The binder covers a largely helical surface of its target, a three-helix bundle dimerization domain-containing protein from Microbacterium. Hydrophobic side chains fill the middle of this surface, with polar and charged ones around the rim.

Target sequence: MSATNPHDEYEALLYATERLLRRFPDVAEEAILQLIAGEVATFDHAKFRDYVPVLVEGRVRRQLQRTARGTAADTLLAS

Starting nanobody: QVQLVESGGGLVQAGGSLRLACIASGRTSNIFVMAWFRQAPGKEREFVAAIIWIIGSTYYGESVKGRFTISRDNAKNTVYLQMNRLKPEDTAVYFCAAGNNVSKREILSGGGYFWGQGTQVTVSS

Backbone model:
Amino acid sequence: MSATNPHDEYEALLYATERLLRRFPDVAEEAILQLIAGEVATFDHAKFRDYVPVLVEGRVRRQLQRTARGTAADTLLAS
Amino acid sequence: QVQLVESGGGLVQAGGSLRLACIASGRTSNIFVMAWFRQAPGKEREFVAAIIWIIGSTYYGESVKGRFTISRDNAKNTVYLQMNRLKPEDTAVYFCAAGNNVSKREILSGGGYFWGQGTQVTVSS
Repeated sequence: MSATNPHDEYEALLYATERLLRRFPDVAEEAILQLIAGEVATFDHAKFRDYVPVLVEGRVRRQLQRTARGTAADTLLAS
Repeated sequence: QVQLVESGGGLVQAGGSLRLACIASGRTSNIFVMAWFRQAPGKEREFVAAIIWIIGSTYYGESVKGRFTISRDNAKNTVYLQMNRLKPEDTAVYFCAAGNNVSKREILSGGGYFWGQGTQVTVSS
């Protein structure tokens, strides 16, 4: 019963953030942090939070991968 | 939805120290930045310091760099401002702010924050 322990969730989000920054070195750090913040916000009302960092990392990773593949739209937004 | 309560203000002699605290309550899972601003009478609100929740990155206004330290206690949703070597020009109402926009420009501009009611800091000569 540690799903609501903020130290465990914080530490997991820290490691997820570090993995994302390392995997997408050409994406601005601010952009990755903003995506993480947005995904964490979608779990604002979750009562069982054990998987939040895993889901956040997965969702942000997939968003970044799709954006890289859709280069025309990504180029217009990123520049 | 988010309530911010500041404490730790007061009267202090020049050269002294104060530690401000701000406790966030309510829907705090959406807070990724906590910051301090200050406003002296007749002046515009000035950025003092900010901290980003996840990576602990910090930003300081030029007038306080090296003297003030911002920190956060994630277990209590509390941010602190340690103010050392205080000067009379540090006299102001200090406001706690919280938000979720992590870009440096938005952090420094003061837009998009929830705000506390402020705590008075007075530094006497």

Residues are numbered sequentially along each chain, not by an antibody scheme. All structures and binding changes here are computed, not measured in the lab. Each mutant is built on and compared with the baseline, the best design so far, initially the starting nanobody.

## Mutant 1

Problem: Is there any binding benefit from serine 29 to tryptophan in CDR1 plus tryptophan 53 to isoleucine in CDR2?

Solution: Yes, a predicted benefit, and both join the baseline. Trp29 keeps serine's hydrogen bond to target Asp44 and also lies against Arg49, plausibly a good partner for an aromatic ring. Ile53 retains target Tyr10 but gives up Leu13. Elsewhere, binder Ile31 gains a backbone hydrogen bond to Tyr10, while contacts with target His45, Ala41 and Tyr10 by binder Arg27, Asn30 and Asn74, respectively, lapse. Neither mutation can be credited alone.

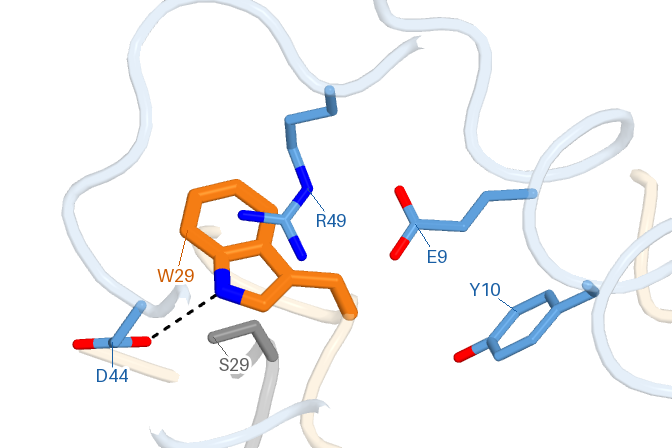
Serine 29 to tryptophan, with the old side chain gray, the new one orange, and target Glu9, Tyr10, Asp44 and Arg49 blue. Here and below, any dashes link polar atoms that lie close in one sampled model; the discussion ignores those that don't recur across predictions.

## Mutant 2

Problem: Would phenylalanine 32 to leucine in CDR1 likely compromise the binder's hold?

Solution: Yes, the predicted hold is far weaker. Phe32 rests on target Ala37 and Val40, whereas the leucine mutant cannot be placed reliably. Leucine is also hydrophobic, but may not fill the space of a flat ring.

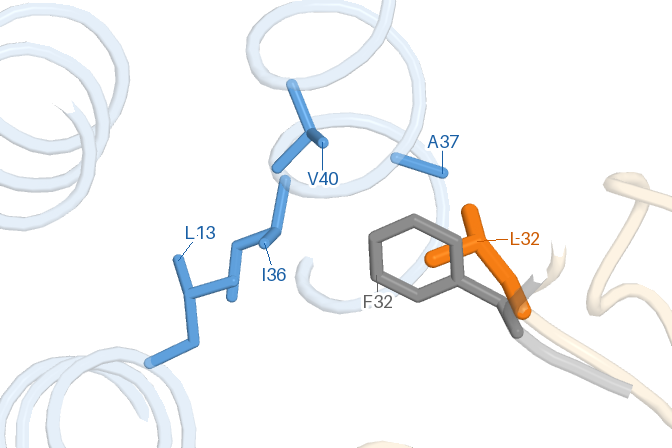
Phenylalanine 32 to leucine, with target Leu13, Ile36, Ala37 and Val40.

## Mutant 3

Problem: What happens to binding with isoleucine 55 to threonine in CDR2?

Solution: It is predicted to improve, so Thr55 enters the baseline. Ile55 touches target Glu29 and Leu33; threonine keeps only Leu33, and the binder's framework Asn74 regains Tyr10. A smaller, partly polar side chain may sit better near the charged glutamate.

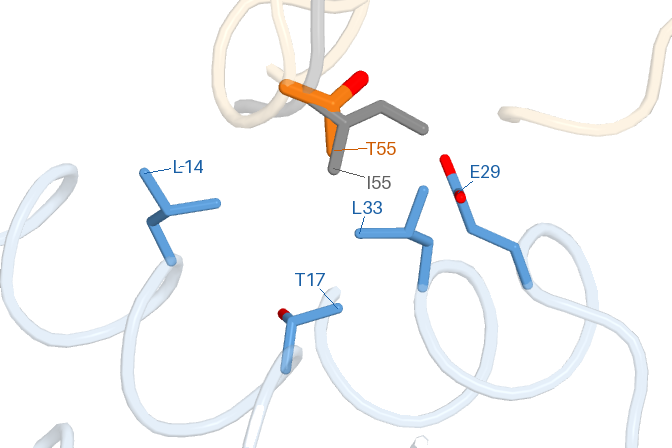
Isoleucine 55 to threonine, with target Leu14, Thr17, Glu29 and Leu33.

## Mutant 4

Problem: What happens when the binder carries phenylalanine 32 to tryptophan and, in CDR3, asparagine 101 to phenylalanine?

Solution: Predicted binding deteriorates sharply. In the baseline, Phe32 covers target Ile36, Ala37 and Val40, and Asn101 grazes Gln34. The mutant has no dependable placement. Either bulkier side chain could crowd the interface.

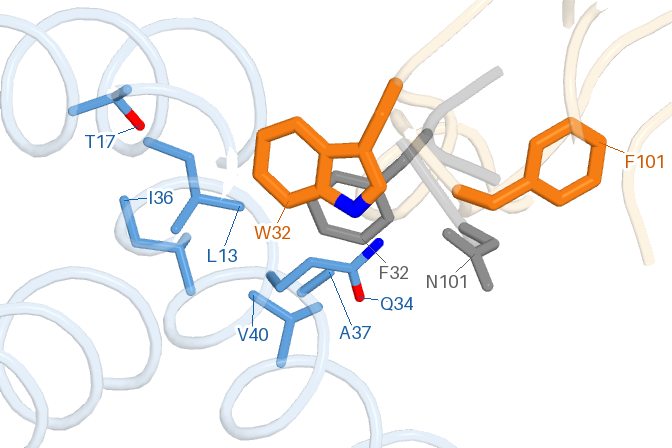
Phenylalanine 32 to tryptophan and asparagine 101 to phenylalanine, with target Gln34, Ile36, Ala37 and Val40.

## Mutant 5

Problem: Does asparagine 30 to histidine in CDR1 bring any benefit?

Solution: None; it is a large predicted liability. Asn30 hydrogen-bonds to target Asp44, and histidine keeps that bond while pressing more closely against the aspartate. These contacts do not explain the loss.

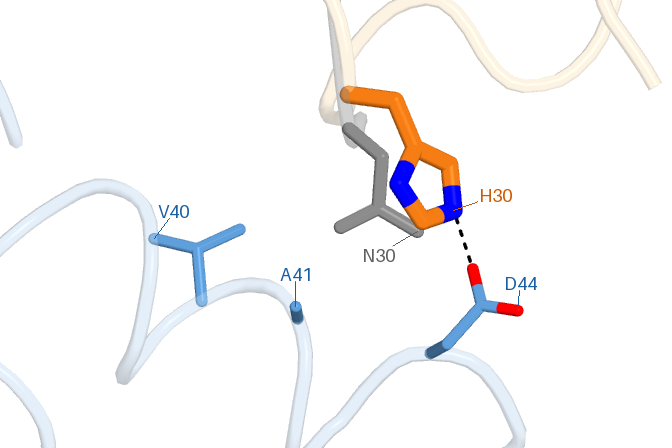
Asparagine 30 to histidine, with target Val40, Ala41 and Asp44.

## Mutant 6

Problem: Is phenylalanine 32 to isoleucine likely to loosen the hold?

Solution: Yes, the modelled hold loosens greatly. The ring's fit against target Ile36, Ala37 and Val40 gives way to an uncertain arrangement. As with leucine, hydrophobicity alone seems insufficient.

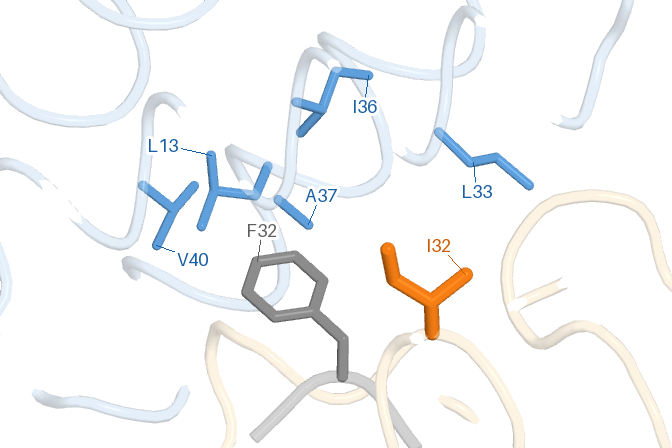
Phenylalanine 32 to isoleucine, with target Leu13, Leu33, Ile36, Ala37 and Val40.

## Mutant 7

Problem: What happens if we go with phenylalanine 32 to asparagine?

Solution: Binding is expected to get much weaker, and no trustworthy complex emerges. A small polar amide is probably a poor substitute for the ring against target Ile36, Ala37 and Val40, whose side chains offer no hydrogen bonds.

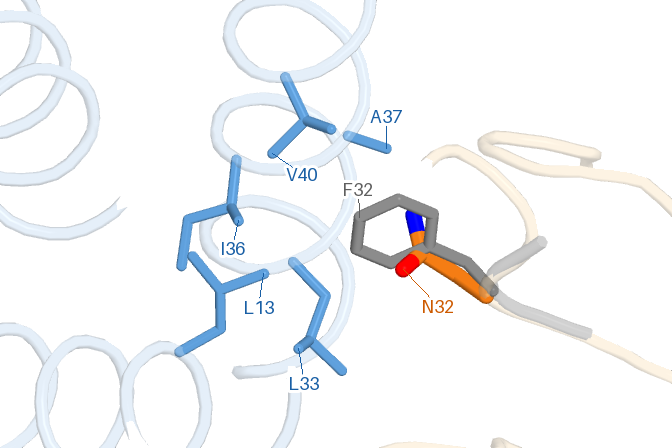
Phenylalanine 32 to asparagine, laid onto the baseline's pose, with target Ile36, Ala37 and Val40.

## Mutant 8

Problem: How does binding fare when the binder carries phenylalanine 32 to threonine?

Solution: It deteriorates steeply in the prediction, leaving the binder's position unresolved. Threonine is short and partly polar, so it presumably cannot span target Ile36, Ala37 and Val40 as phenylalanine does.

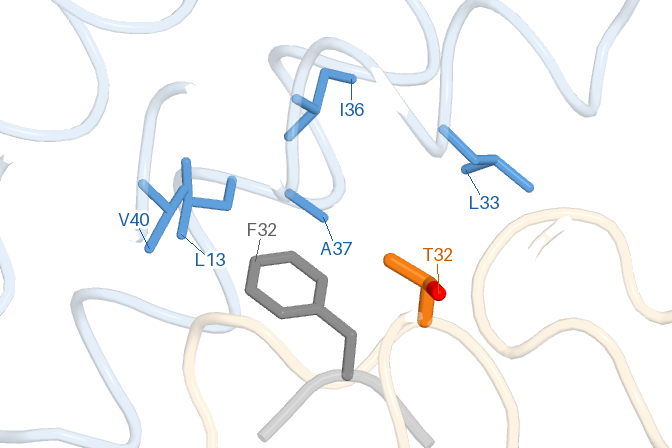
Phenylalanine 32 to threonine, with target Leu13, Leu33, Ile36, Ala37 and Val40.

## Mutant 9

Problem: Is anything gained from isoleucine 54 to glutamate with serine 57 to alanine, both in CDR2?

Solution: No, the pair is a major predicted liability, with no reliable docking. Ile54 nestles among target Leu13, Leu14 and Leu33, while Ser57 only brushes Glu29. Burying a charge among leucines is the likelier cause, though neither mutation is tested alone.

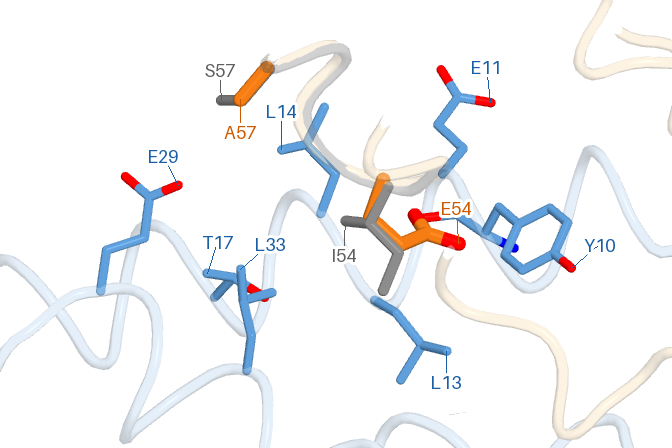
Isoleucine 54 to glutamate and serine 57 to alanine, laid onto the baseline's pose, with target Leu13, Leu14, Glu29 and Leu33.

## Mutant 10

Problem: With Thr55 now present, would phenylalanine 32 to leucine compromise the hold?

Solution: Yes, severely, according to the prediction. The ring's contacts with target Ile36, Ala37 and Val40 are again replaced by no clear binding mode. The change in CDR2 does not appear to make the ring dispensable.

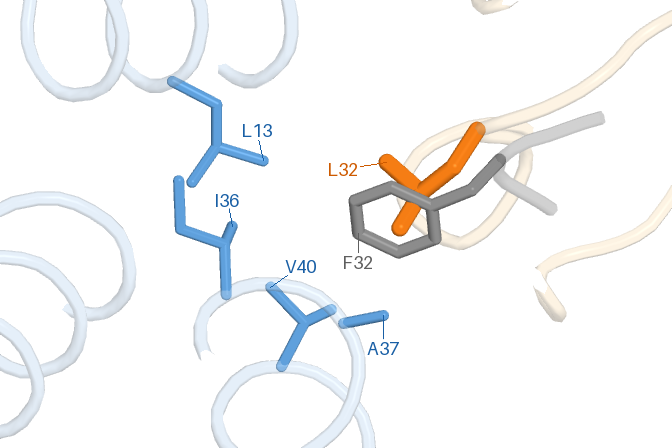
Phenylalanine 32 to leucine, with target Leu13, Ile36, Ala37 and Val40.

## Mutant 11

Problem: What happens to binding with tryptophan 29 back to serine?

Solution: Modelled binding gets far weaker. Trp29 hydrogen-bonds to target Asp44 and leans on Arg49; serine now does neither and meets Glu9 instead. This single reversal supports the value of tryptophan in this baseline, perhaps because it reaches both rim residues at once.

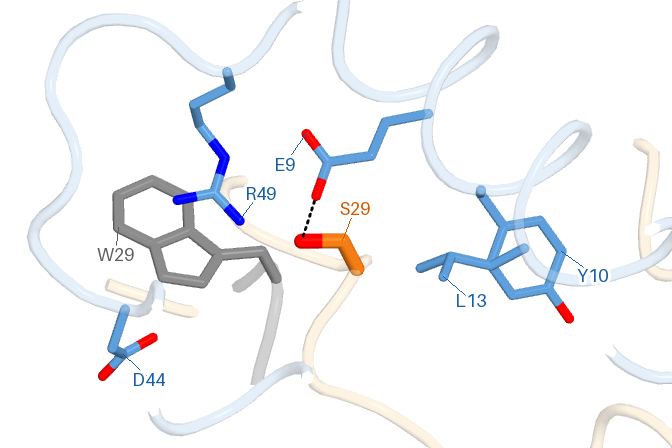
Tryptophan 29 to serine, with target Glu9, Tyr10, Leu13, Asp44 and Arg49.

## Mutant 12

Problem: What follows when the binder carries threonine 55 back to isoleucine and, in CDR3, asparagine 100 to aspartate?

Solution: Predicted binding falls a long way, and the docking becomes uncertain. In the baseline, Thr55 touches target Leu33, and the backbone of Asn100 hydrogen-bonds to Gln34. Earlier designs dock with Ile55, so suspicion falls on Asp100, whose charge may unsettle the loop or suit this acid-rich target poorly.

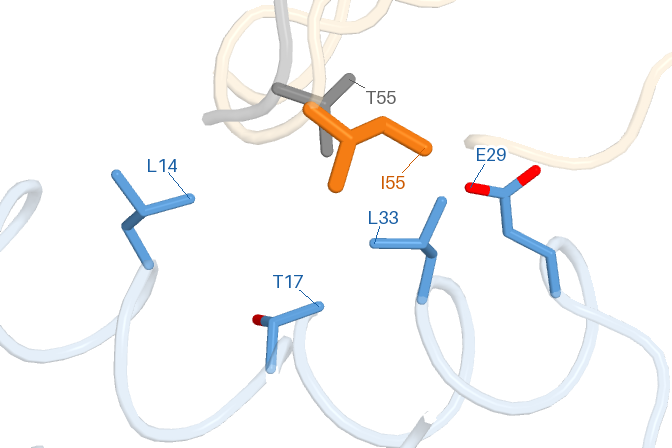
Threonine 55 to isoleucine, with target Leu14, Thr17, Glu29 and Leu33.

## Mutant 13

Problem: Is there any benefit from combining tryptophan 29 to serine with phenylalanine 32 to leucine?

Solution: None; the computed penalty is large, and the complex is ill defined. The binder loses both the ring that meets target Asp44 and Arg49 and the ring that covers Ile36, Ala37 and Val40. Each mutation also fares badly alone.

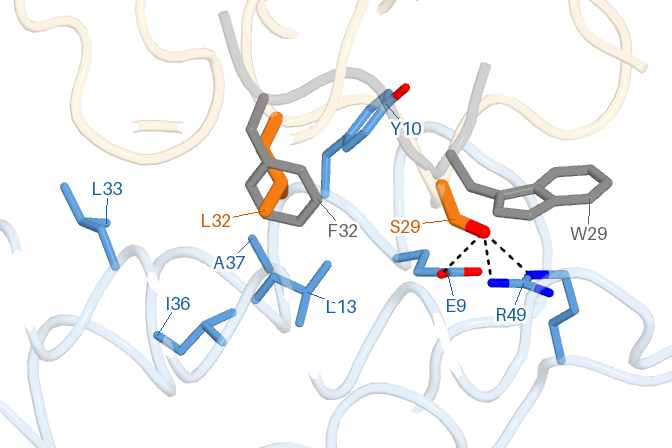
Tryptophan 29 to serine and phenylalanine 32 to leucine, with target Ile36, Ala37 and Arg49.

## Mutant 14

Problem: Would lysine 104 to arginine in CDR3 compromise the hold?

Solution: Unlikely; the predicted hold stays about the same, and the baseline keeps lysine. Both side chains are positive and only skim target Glu30, so the exchange probably alters little.

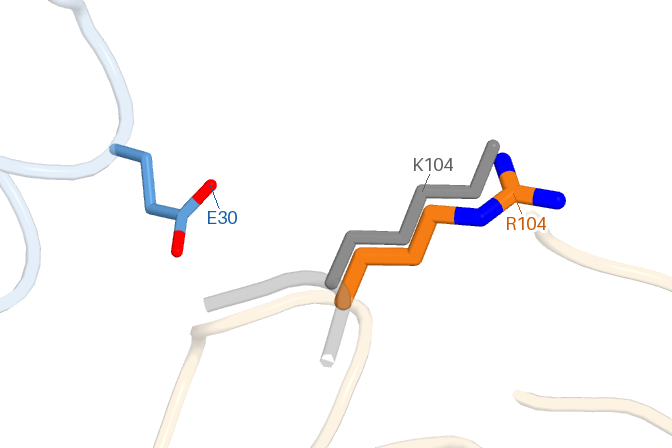
Lysine 104 to arginine, with target Glu30.

## Mutant 15

Problem: What happens if we go with arginine 27 to tyrosine and threonine 28 to alanine in CDR1?

Solution: Binding is predicted to get much weaker, with no credible placement. Arg27 forms a salt bridge with target Asp44 and hydrogen-bonds to its backbone and to His45, while the backbone of Thr28 bonds to Tyr10. Tyrosine cannot supply the salt bridge, a plausible cause, but alanine may contribute too.

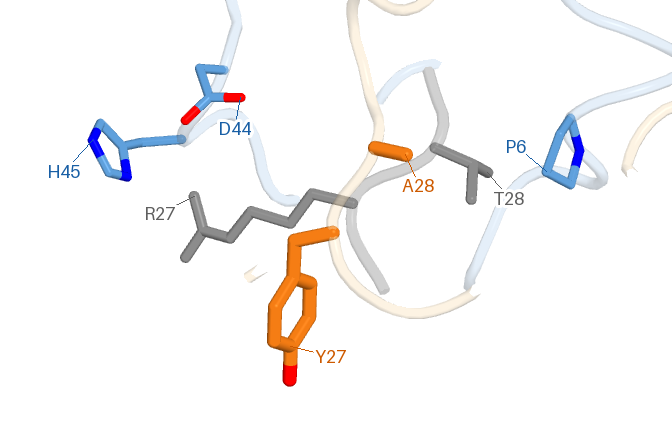
Arginine 27 to tyrosine and threonine 28 to alanine, laid onto the baseline's pose, with target Pro6, Asp44 and His45.

## Mutant 16

Problem: How does binding respond when the binder carries phenylalanine 32 to tyrosine?

Solution: It deteriorates badly in the model, which cannot settle on a complex. Tyrosine keeps the ring, but its hydroxyl may lack room or a partner near target Ile36, Ala37 and Val40. The site seems to demand both the shape and the nonpolar character of phenylalanine.

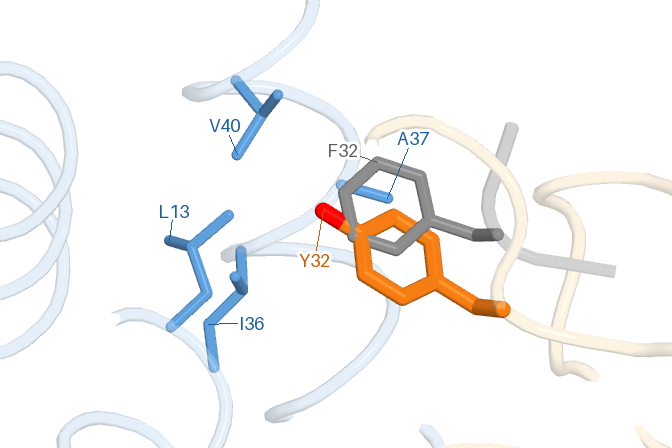
Phenylalanine 32 to tyrosine, with target Leu13, Ile36, Ala37 and Val40.

## Mutant 17

Problem: Is there any binding benefit from serine 103 to glutamate in CDR3?

Solution: Neither benefit nor harm is predicted, so serine stays. Ser103 lightly touches target Glu30 and Gln34, and glutamate makes fuller contact with Glu30. Repulsion between like charges may cancel that gain.

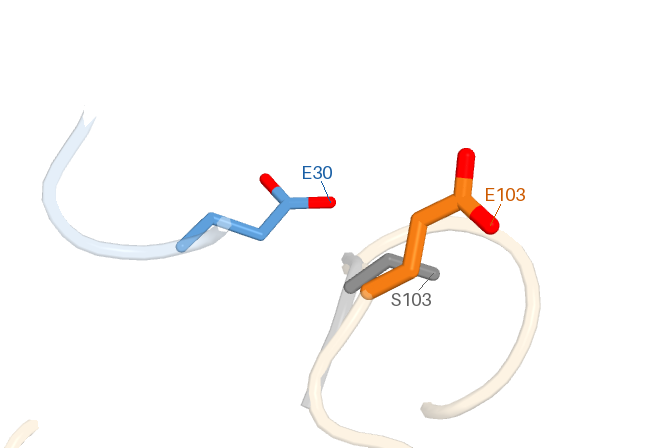
Serine 103 to glutamate, with target Glu30.

## Mutant 18

Problem: Would serine 103 to tyrosine likely compromise the hold?

Solution: Unlikely; the hold is predicted to tighten, and Tyr103 joins the baseline. Where serine only grazes target Glu30 and Gln34, tyrosine lies across both and reaches Ala31. Its broad ring probably adds contact without glutamate's opposing charge effect.

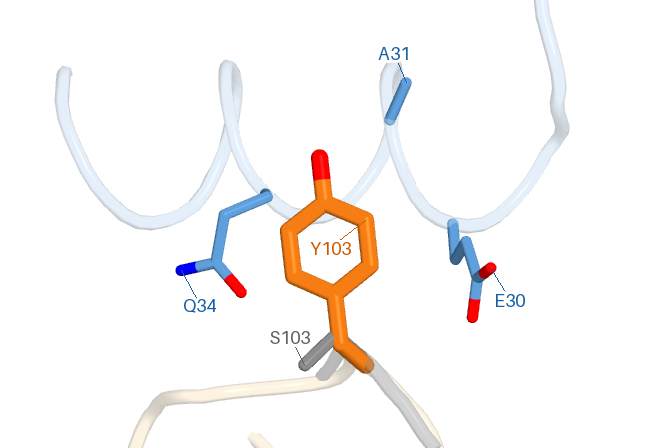
Serine 103 to tyrosine, with target Glu30, Ala31 and Gln34.

## The resulting design

Mutant 18 is the best overall, carrying Trp29, Ile53, Thr55 and Tyr103. It is predicted to bind far better than the starting nanobody, although its modelled interface is only moderately certain.

Final sequence: QVQLVESGGGLVQAGGSLRLACIASGRTWNIFVMAWFRQAPGKEREFVAAIIIITGSTYYGESVKGRFTISRDNAKNTVYLQMNRLKPEDTAVYFCAAGNNVYKREILSGGGYFWGQGTQVTVSS

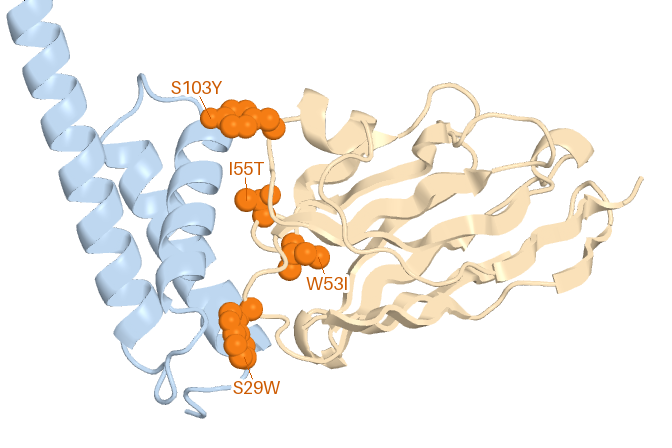
The final complex, with the target pale blue, the binder pale orange, and side chains that differ from the start as orange spheres.

## What this target wants

At the hydrophobic center, the predictions favor binder Phe32 against target Ile36, Ala37 and Val40, and a nonpolar Ile54 among Leu13, Leu14 and Leu33. Nearby, they favor the smaller Thr55 beside target Leu33. Binder Ile53 meets Tyr10, though its own effect is untested.

Around target Asp44, they favor a positive Arg27, a hydrogen-bonding Asn30, and a large Trp29 that also reaches Arg49. In CDR3, the backbones of binder residues 100 and 102 bond to target Gln34, the aromatic Tyr103 covers Glu30, Ala31 and Gln34, and position 104 accepts lysine or arginine.

The predictions argue against replacing Phe32, even with close relatives, and against serine at 29 or histidine at 30. They also caution against acids at 54 or 100 and against losing Arg27, though that evidence comes only from paired mutations.